Biochemist: The target's very first residue, a methionine, lies in a strand right at the binding site. The target is a PIN domain-containing protein from the Terrabacteria group: MRLLIDSDVLLDFIGERESTAAAWVKLHAMELAGAAELWVSAEAFGEVRAALAEALSDHDARSALRSAMAFLSVCSIDGPDVRFALEHEGLPYRAALTESCARKLQADFIVTHGGEVSVSRAVRRVAPDELFSVLEAEQGIVFDVIDF

The starting binder is an antibody Fv, numbered sequentially along each chain: VH: DVQLQESGPSLVKPSQTLSLTCSVTGDPSIKESISWIRKFPGNRLEYMGYVFENIMIVYNPSLKSRISITRDTSKNQYYLDLNSVTTEDTATYYCANSMFDYWGQGTLVTVSA VL: DIVLTQSPATLSVTPGNSVSLSCRASQSVLDNLHWYQQKSHESPRLLIKFASQLQSGIPSRFSGSGSGTDFTLSINSVETEDFGMYFCQQDRLGPLTFGGGTKLEIK

How does it sit?

Structural biologist: Heavy-chain CDR-H2 runs along the target's loop from Gly140 to Val145 and leans on the helix carrying Ala29 to Ala33. The light chain reaches the target's Met1, Arg2, Gln106, Asp108 and Gln139. All structures and outcomes here come from computation, not experiment.

Biochemist: True or false: heavy-chain Y50W/light-chain R92S is predicted to outperform the starting design.

Structural biologist: False, it underperforms by far and cannot be placed reliably. Heavy-chain Tyr50 only grazes the target's Ala33 and Ala35. Light-chain Arg92, in CDR-L3, makes a salt bridge with the target's Asp108 and hydrogen bonds with the backbones of Met1 and Gln106. Serine lacks that reach and charge, though the bulky tryptophan could also be responsible.

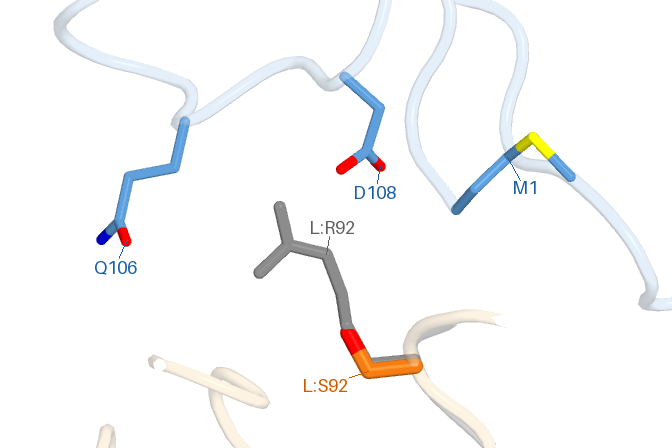
Light-chain R92S near the target's Met1, Gln106 and Asp108, with the old side chain gray, the new one orange and target residues blue. Each close-up shows one of several predicted models, with close polar atoms joined by dashes; the text follows the consensus of the predictions, so the two can differ.

Biochemist: Is predicted binding stronger or weaker with light-chain L93E?

Structural biologist: Much weaker, with no dependable pose. Leu93 in CDR-L3 rests against the target's Gln139. Glutamate replaces that greasy contact with a negative charge, probably unwelcome near the target's Asp108 and Glu138.

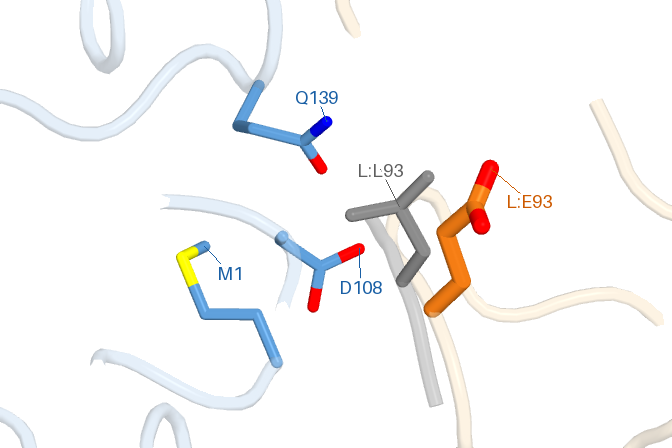
Light-chain L93E with the target's Met1, Asp108 and Gln139.

Biochemist: Does heavy-chain Y59W/light-chain R92H retain, exceed or fall short of the starting design's predicted binding?

Structural biologist: It falls far short, and its placement is uncertain. Heavy-chain Tyr59 in CDR-H2 bonds backbone to backbone with the target's Gly140 and lies against Gly140 and Val142, where tryptophan may fit poorly. Histidine, short and mostly neutral, is unlikely to replace light-chain Arg92's salt bridge. Either edit could explain it.

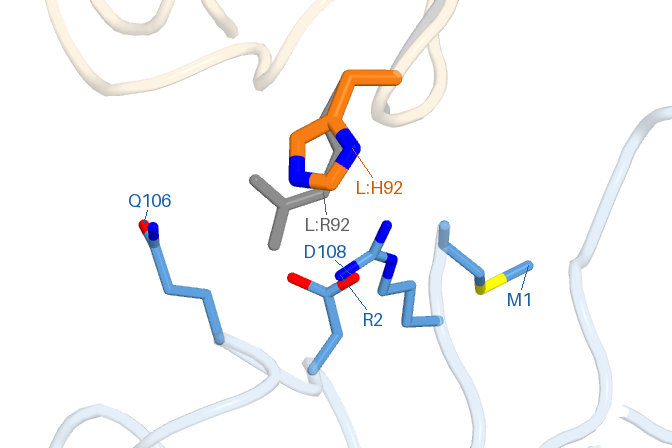
Light-chain R92H, laid onto the earlier design's pose, with the target's Met1, Arg2, Gln106 and Asp108.

Biochemist: Is heavy-chain Y50F predicted to bind worse than the starting design?

Structural biologist: Yes, worse. Removing the hydroxyl from this CDR-H2 ring turns a glancing touch on the target's Ala33 and Ala35 into firmer contact with Ala33. That looks harmless, so the contacts don't explain the loss.

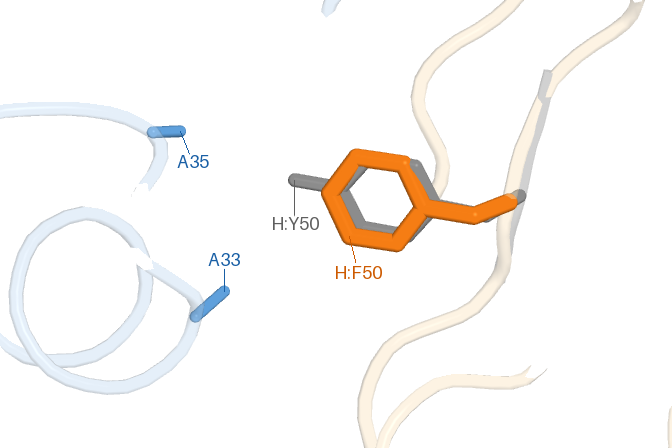
Heavy-chain Y50F with the target's Ala33 and Ala35.

Biochemist: True or false: heavy-chain M56W would beat the starting design in the predictions.

Structural biologist: False, it does far worse and finds no convincing pose. Met56 in CDR-H2 nestles among the target's Met30, Ile141 and Phe143. A flexible chain can mould itself to that hydrophobic cluster, whereas a rigid double ring presumably cannot.

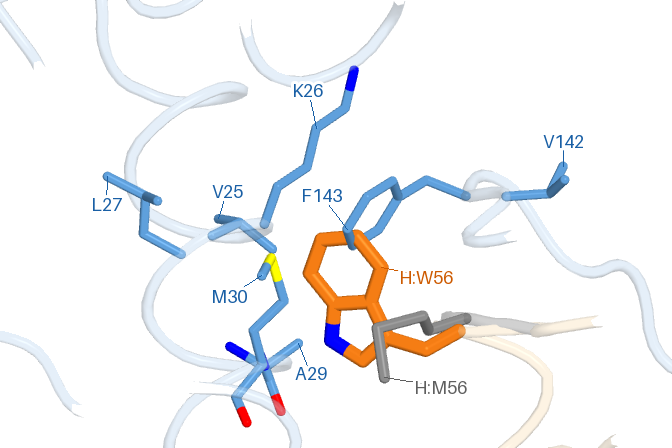
Heavy-chain M56W, laid onto the earlier design's pose, with target residues including Ala29, Met30 and Phe143.

Biochemist: Stronger or weaker predicted binding for heavy-chain V58I?

Structural biologist: Weaker. Both side chains at this CDR-H2 position touch the target's Ile141, and light-chain Leu93 even gains contact with the target's Met1. The extra carbon may be awkward to accommodate, but the contacts show no clear cause.

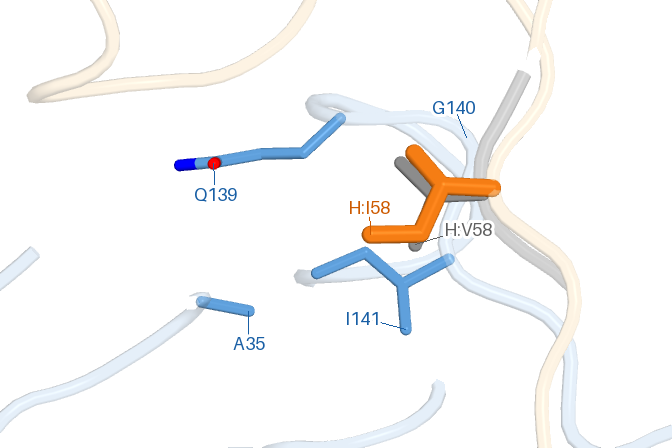
Heavy-chain V58I with the target's Ala35, Gln139, Gly140 and Ile141.

Biochemist: Does light-chain L30F retain, exceed or fall short of the starting design's modelled binding?

Structural biologist: It exceeds it and becomes the current lead. Like leucine, the CDR-L1 phenylalanine lies against the target's Arg2 and Gln106, and its flat ring probably covers those long side chains better. Light-chain Ser28 loses its hydrogen bond to Gln106, but heavy-chain Thr73 gains a backbone hydrogen bond to the target's Asp147, and light-chain Leu93 now meets Met1.

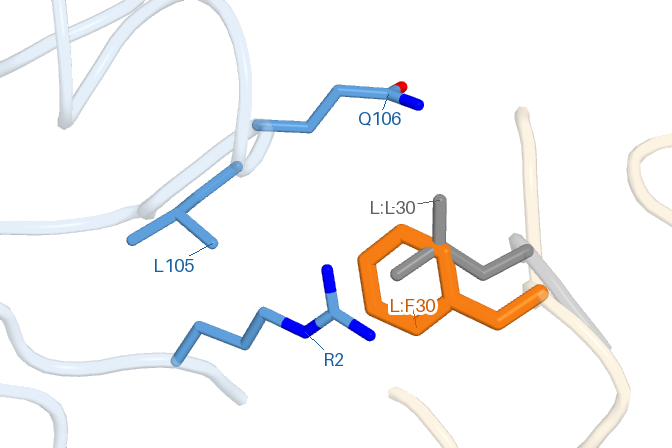
Light-chain L30F with the target's Arg2, Leu105 and Gln106.

Biochemist: Is heavy-chain I57K/light-chain R92Y expected to bind worse than the current lead?

Structural biologist: Yes, far worse. Heavy-chain Lys57 keeps the backbone pairing with the target's Val142, but trades isoleucine's contact with Ile146 for a salt bridge to Asp144. Light-chain Tyr92 lies against the target's Met1, Arg2 and Asp108 and hydrogen-bonds to all three, yet loses arginine's salt bridge and its bond to Gln106. Heavy-chain Thr73 also loses its bonds to Asp147, and heavy-chain Tyr59 leaves Val142. The new contacts apparently don't repay the old, though the two edits can't be separated.

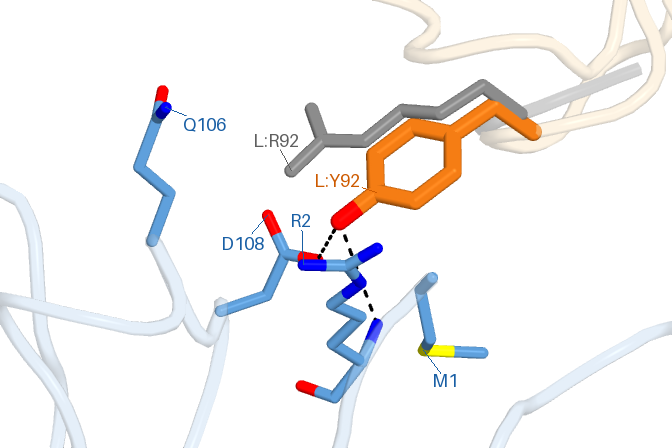
Light-chain R92Y with the target's Met1, Arg2, Gln106 and Asp108.

Biochemist: True or false: heavy-chain Y59W/light-chain F30L is predicted to outperform the current lead.

Structural biologist: False, it trails badly and has no trustworthy pose. Light-chain Leu30 gives up the ring against the target's Arg2 and Gln106, but the starting design docks with that leucine. This candidate is simply that design plus heavy-chain Trp59, which points to tryptophan fitting poorly where tyrosine meets the target's Gly140 and Val142.

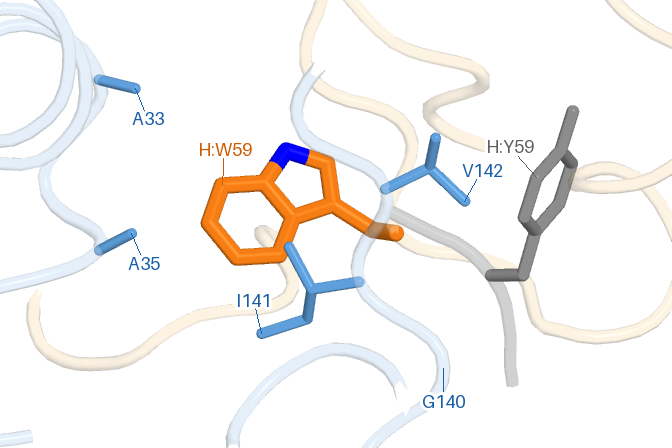
Heavy-chain Y59W with the target's Ala33, Ala35, Gly140, Ile141 and Val142.

Biochemist: Which word suits the predicted binding of heavy-chain I57F/V58H, stronger or weaker?

Structural biologist: Weaker by a wide margin, with no settled placement. Heavy-chain Ile57 pairs with the backbone of the target's Val142 and touches Ile146, while heavy-chain Val58 meets Ile141. Such branched residues favor an extended backbone, and rings might disturb the pairing, though either edit could be the cause.

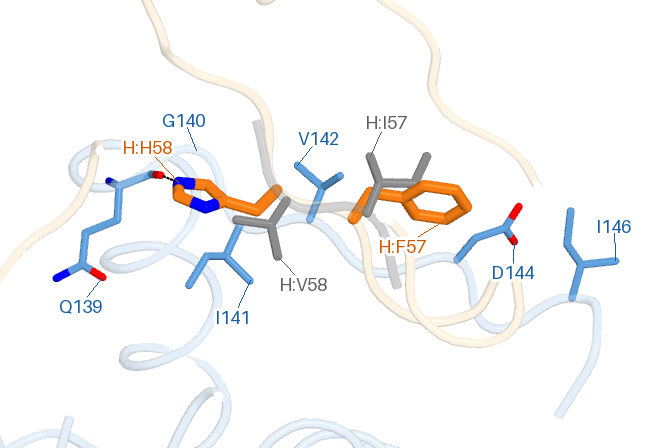
Heavy-chain I57F/V58H with target residues including Ile141, Val142 and Ile146.

Biochemist: Does heavy-chain F52W/light-chain F30N retain, exceed or fall short of the current lead's computed binding?

Structural biologist: It falls short. In CDR-H2, tryptophan covers the target's Ala29, Leu32 and Ala33 as phenylalanine does, but heavy-chain Ile55 slips off Ala29. Light-chain Asn30 hardly reaches the target's Arg2 and Gln106. Light-chain Ser28 regains its bond to Gln106, while light-chain Leu93 leaves Met1. Thinner packing is a plausible cause, with neither edit isolated.

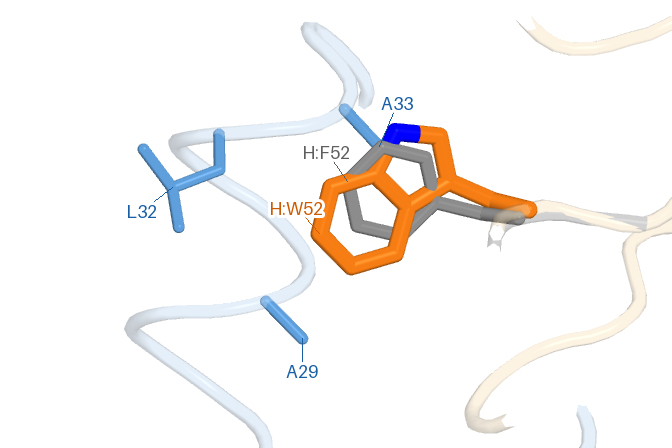
Heavy-chain F52W with the target's Ala29, Leu32 and Ala33.

Biochemist: Is heavy-chain I55A/light-chain L93I worse than the current lead in predicted binding?

Structural biologist: Yes, much worse, and the pose is unresolved. Heavy-chain Ile55 in CDR-H2 touches the target's Ala29 and bonds backbone to backbone with Asp144; alanine removes most of its packing surface. At light-chain 93, isoleucine branches earlier than leucine and may fit Met1 differently. Either or both could matter.

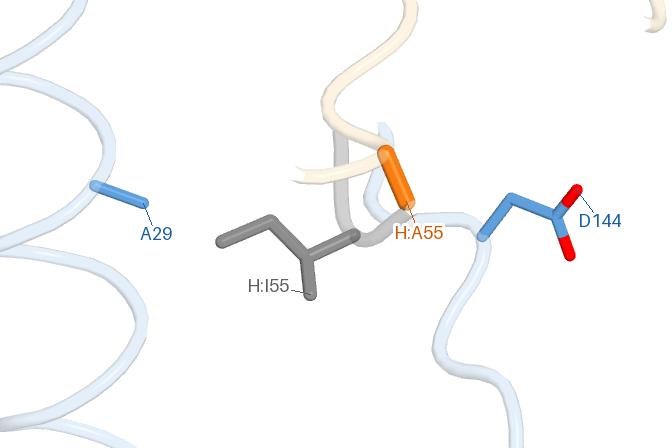
Heavy-chain I55A with the target's Ala29 and Asp144.

Biochemist: True or false: heavy-chain V58A is expected to outbind the current lead.

Structural biologist: False, it underperforms. Valine sits against the target's Ile141, whereas alanine only brushes Gly140 and Ile141, probably leaving a gap. Heavy-chain Tyr59 also loses contact with Val142, and heavy-chain Thr73 its backbone bond to Asp147.

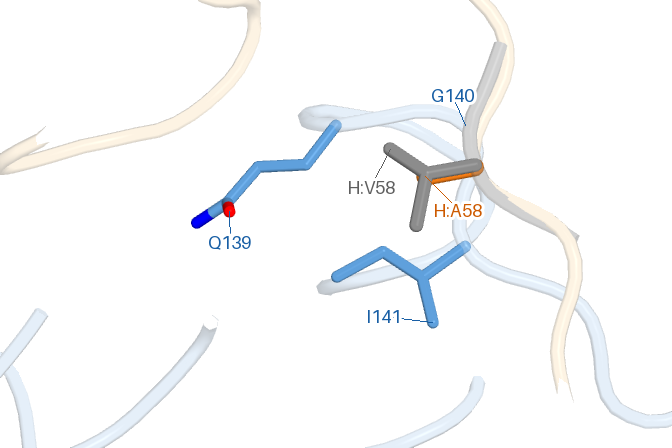
Heavy-chain V58A with the target's Gln139, Gly140 and Ile141.

Biochemist: And heavy-chain V58N: stronger or weaker, as modelled?

Structural biologist: Far weaker, without a credible pose. Asparagine is near valine in size, but its polar amide likely makes a poor partner for the target's Ile141. With isoleucine and alanine also losing, this position seems to need both hydrophobicity and a close fit.

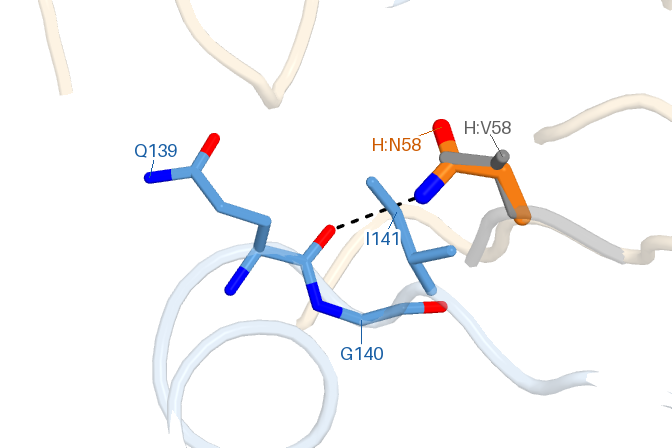
Heavy-chain V58N with the target's Gln139, Gly140 and Ile141.

Biochemist: Does heavy-chain S98Q/light-chain G94H retain, exceed or fall short of the current lead's predicted binding?

Structural biologist: It exceeds it, and both edits enter the current lead. Heavy-chain Ser98 in CDR-H3 has no steady contact, but the longer glutamine hydrogen-bonds to the backbone of the target's Leu32 and Ala33. Light-chain His94 in CDR-L3 keeps glycine's backbone bond to the target's Gln139 and adds a ring against Ala35 and Gln139. These gains seem to outweigh losing heavy-chain Tyr59's contact with Val142 and heavy-chain Thr73's bonds to Asp147. Neither edit can take the credit alone.

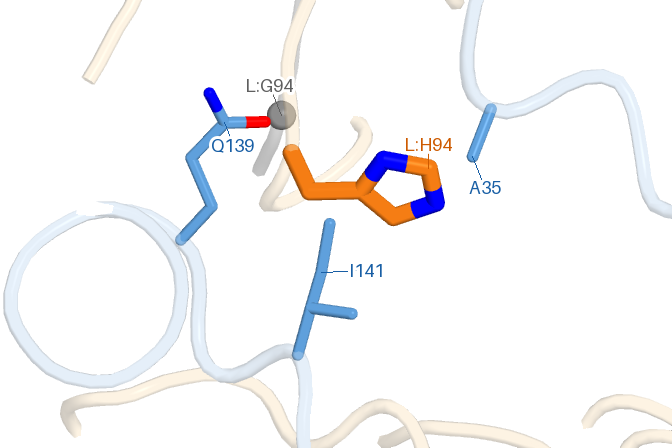
Light-chain G94H with the target's Ala35, Gln139 and Ile141.

Biochemist: Is light-chain F30H/L93R predicted to bind worse than the current lead?

Structural biologist: Yes, worse. Light-chain His30 still lies against the target's Arg2 and Gln106 and adds a hydrogen bond to Gln106. Light-chain Arg93 trades leucine's contact with Met1 for a salt bridge to the target's Glu138, but approaches the like-charged Arg124. Heavy-chain Lys64 also loses a salt bridge with the target's Glu136. Repulsion and lost packing may outweigh the gains, though the edits aren't separated.

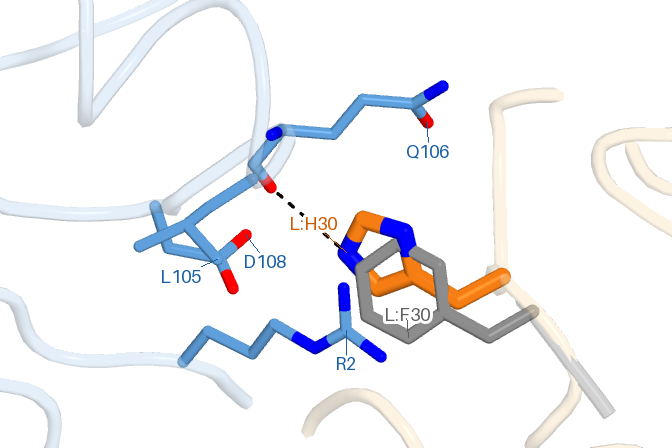
Light-chain F30H with the target's Arg2, Leu105, Gln106 and Asp108.

Biochemist: Which design comes out best overall?

Structural biologist: The one with heavy-chain S98Q and light-chain L30F/G94H. Its interface is confidently modelled, and its predicted binding is far better than the starting design's. Its sequence is: VH: DVQLQESGPSLVKPSQTLSLTCSVTGDPSIKESISWIRKFPGNRLEYMGYVFENIMIVYNPSLKSRISITRDTSKNQYYLDLNSVTTEDTATYYCANQMFDYWGQGTLVTVSA VL: DIVLTQSPATLSVTPGNSVSLSCRASQSVFDNLHWYQQKSHESPRLLIKFASQLQSGIPSRFSGSGSGTDFTLSINSVETEDFGMYFCQQDRLHPLTFGGGTKLEIK

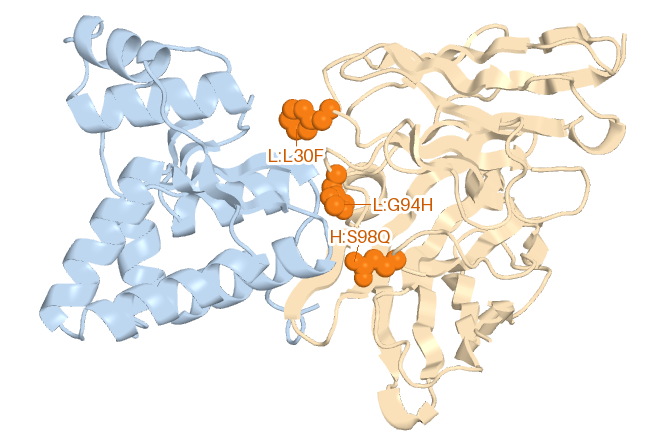
The whole final complex, with the target pale blue, the binder pale orange and the side chains that differ from the start as orange spheres.

Biochemist: So what does this target want from a binder?

Structural biologist: The predictions favor a snug, hydrophobic CDR-H2. Heavy-chain Ile57 and Tyr59 pair with the backbone of the target's Val142 and Gly140. Heavy-chain Met56 fits among Met30, Ile141 and Phe143, heavy-chain Val58 meets Ile141, and heavy-chain Phe52 and Ile55 cover the helix around Ala29. Heavy-chain Gln98 offers an amide to that helix's backbone, and heavy-chain Lys64 a positive charge to Glu136.

On the light chain, they favor phenylalanine at 30 against the target's Arg2 and Gln106, arginine at 92 for Asp108, and leucine at 93 against Met1. Histidine at 94, seen only together with heavy-chain Gln98, adds packing on Ala35 and Gln139.

They disfavor tryptophan at heavy-chain 56 or 59, a larger, smaller or polar residue at heavy-chain 58, and removing heavy-chain Tyr50's hydroxyl. Candidates that replace light-chain Arg92 or put a charge at light-chain 93 also lose, although most carry a second edit. A new salt bridge that displaces hydrophobic packing is not predicted to pay off in either candidate that makes one.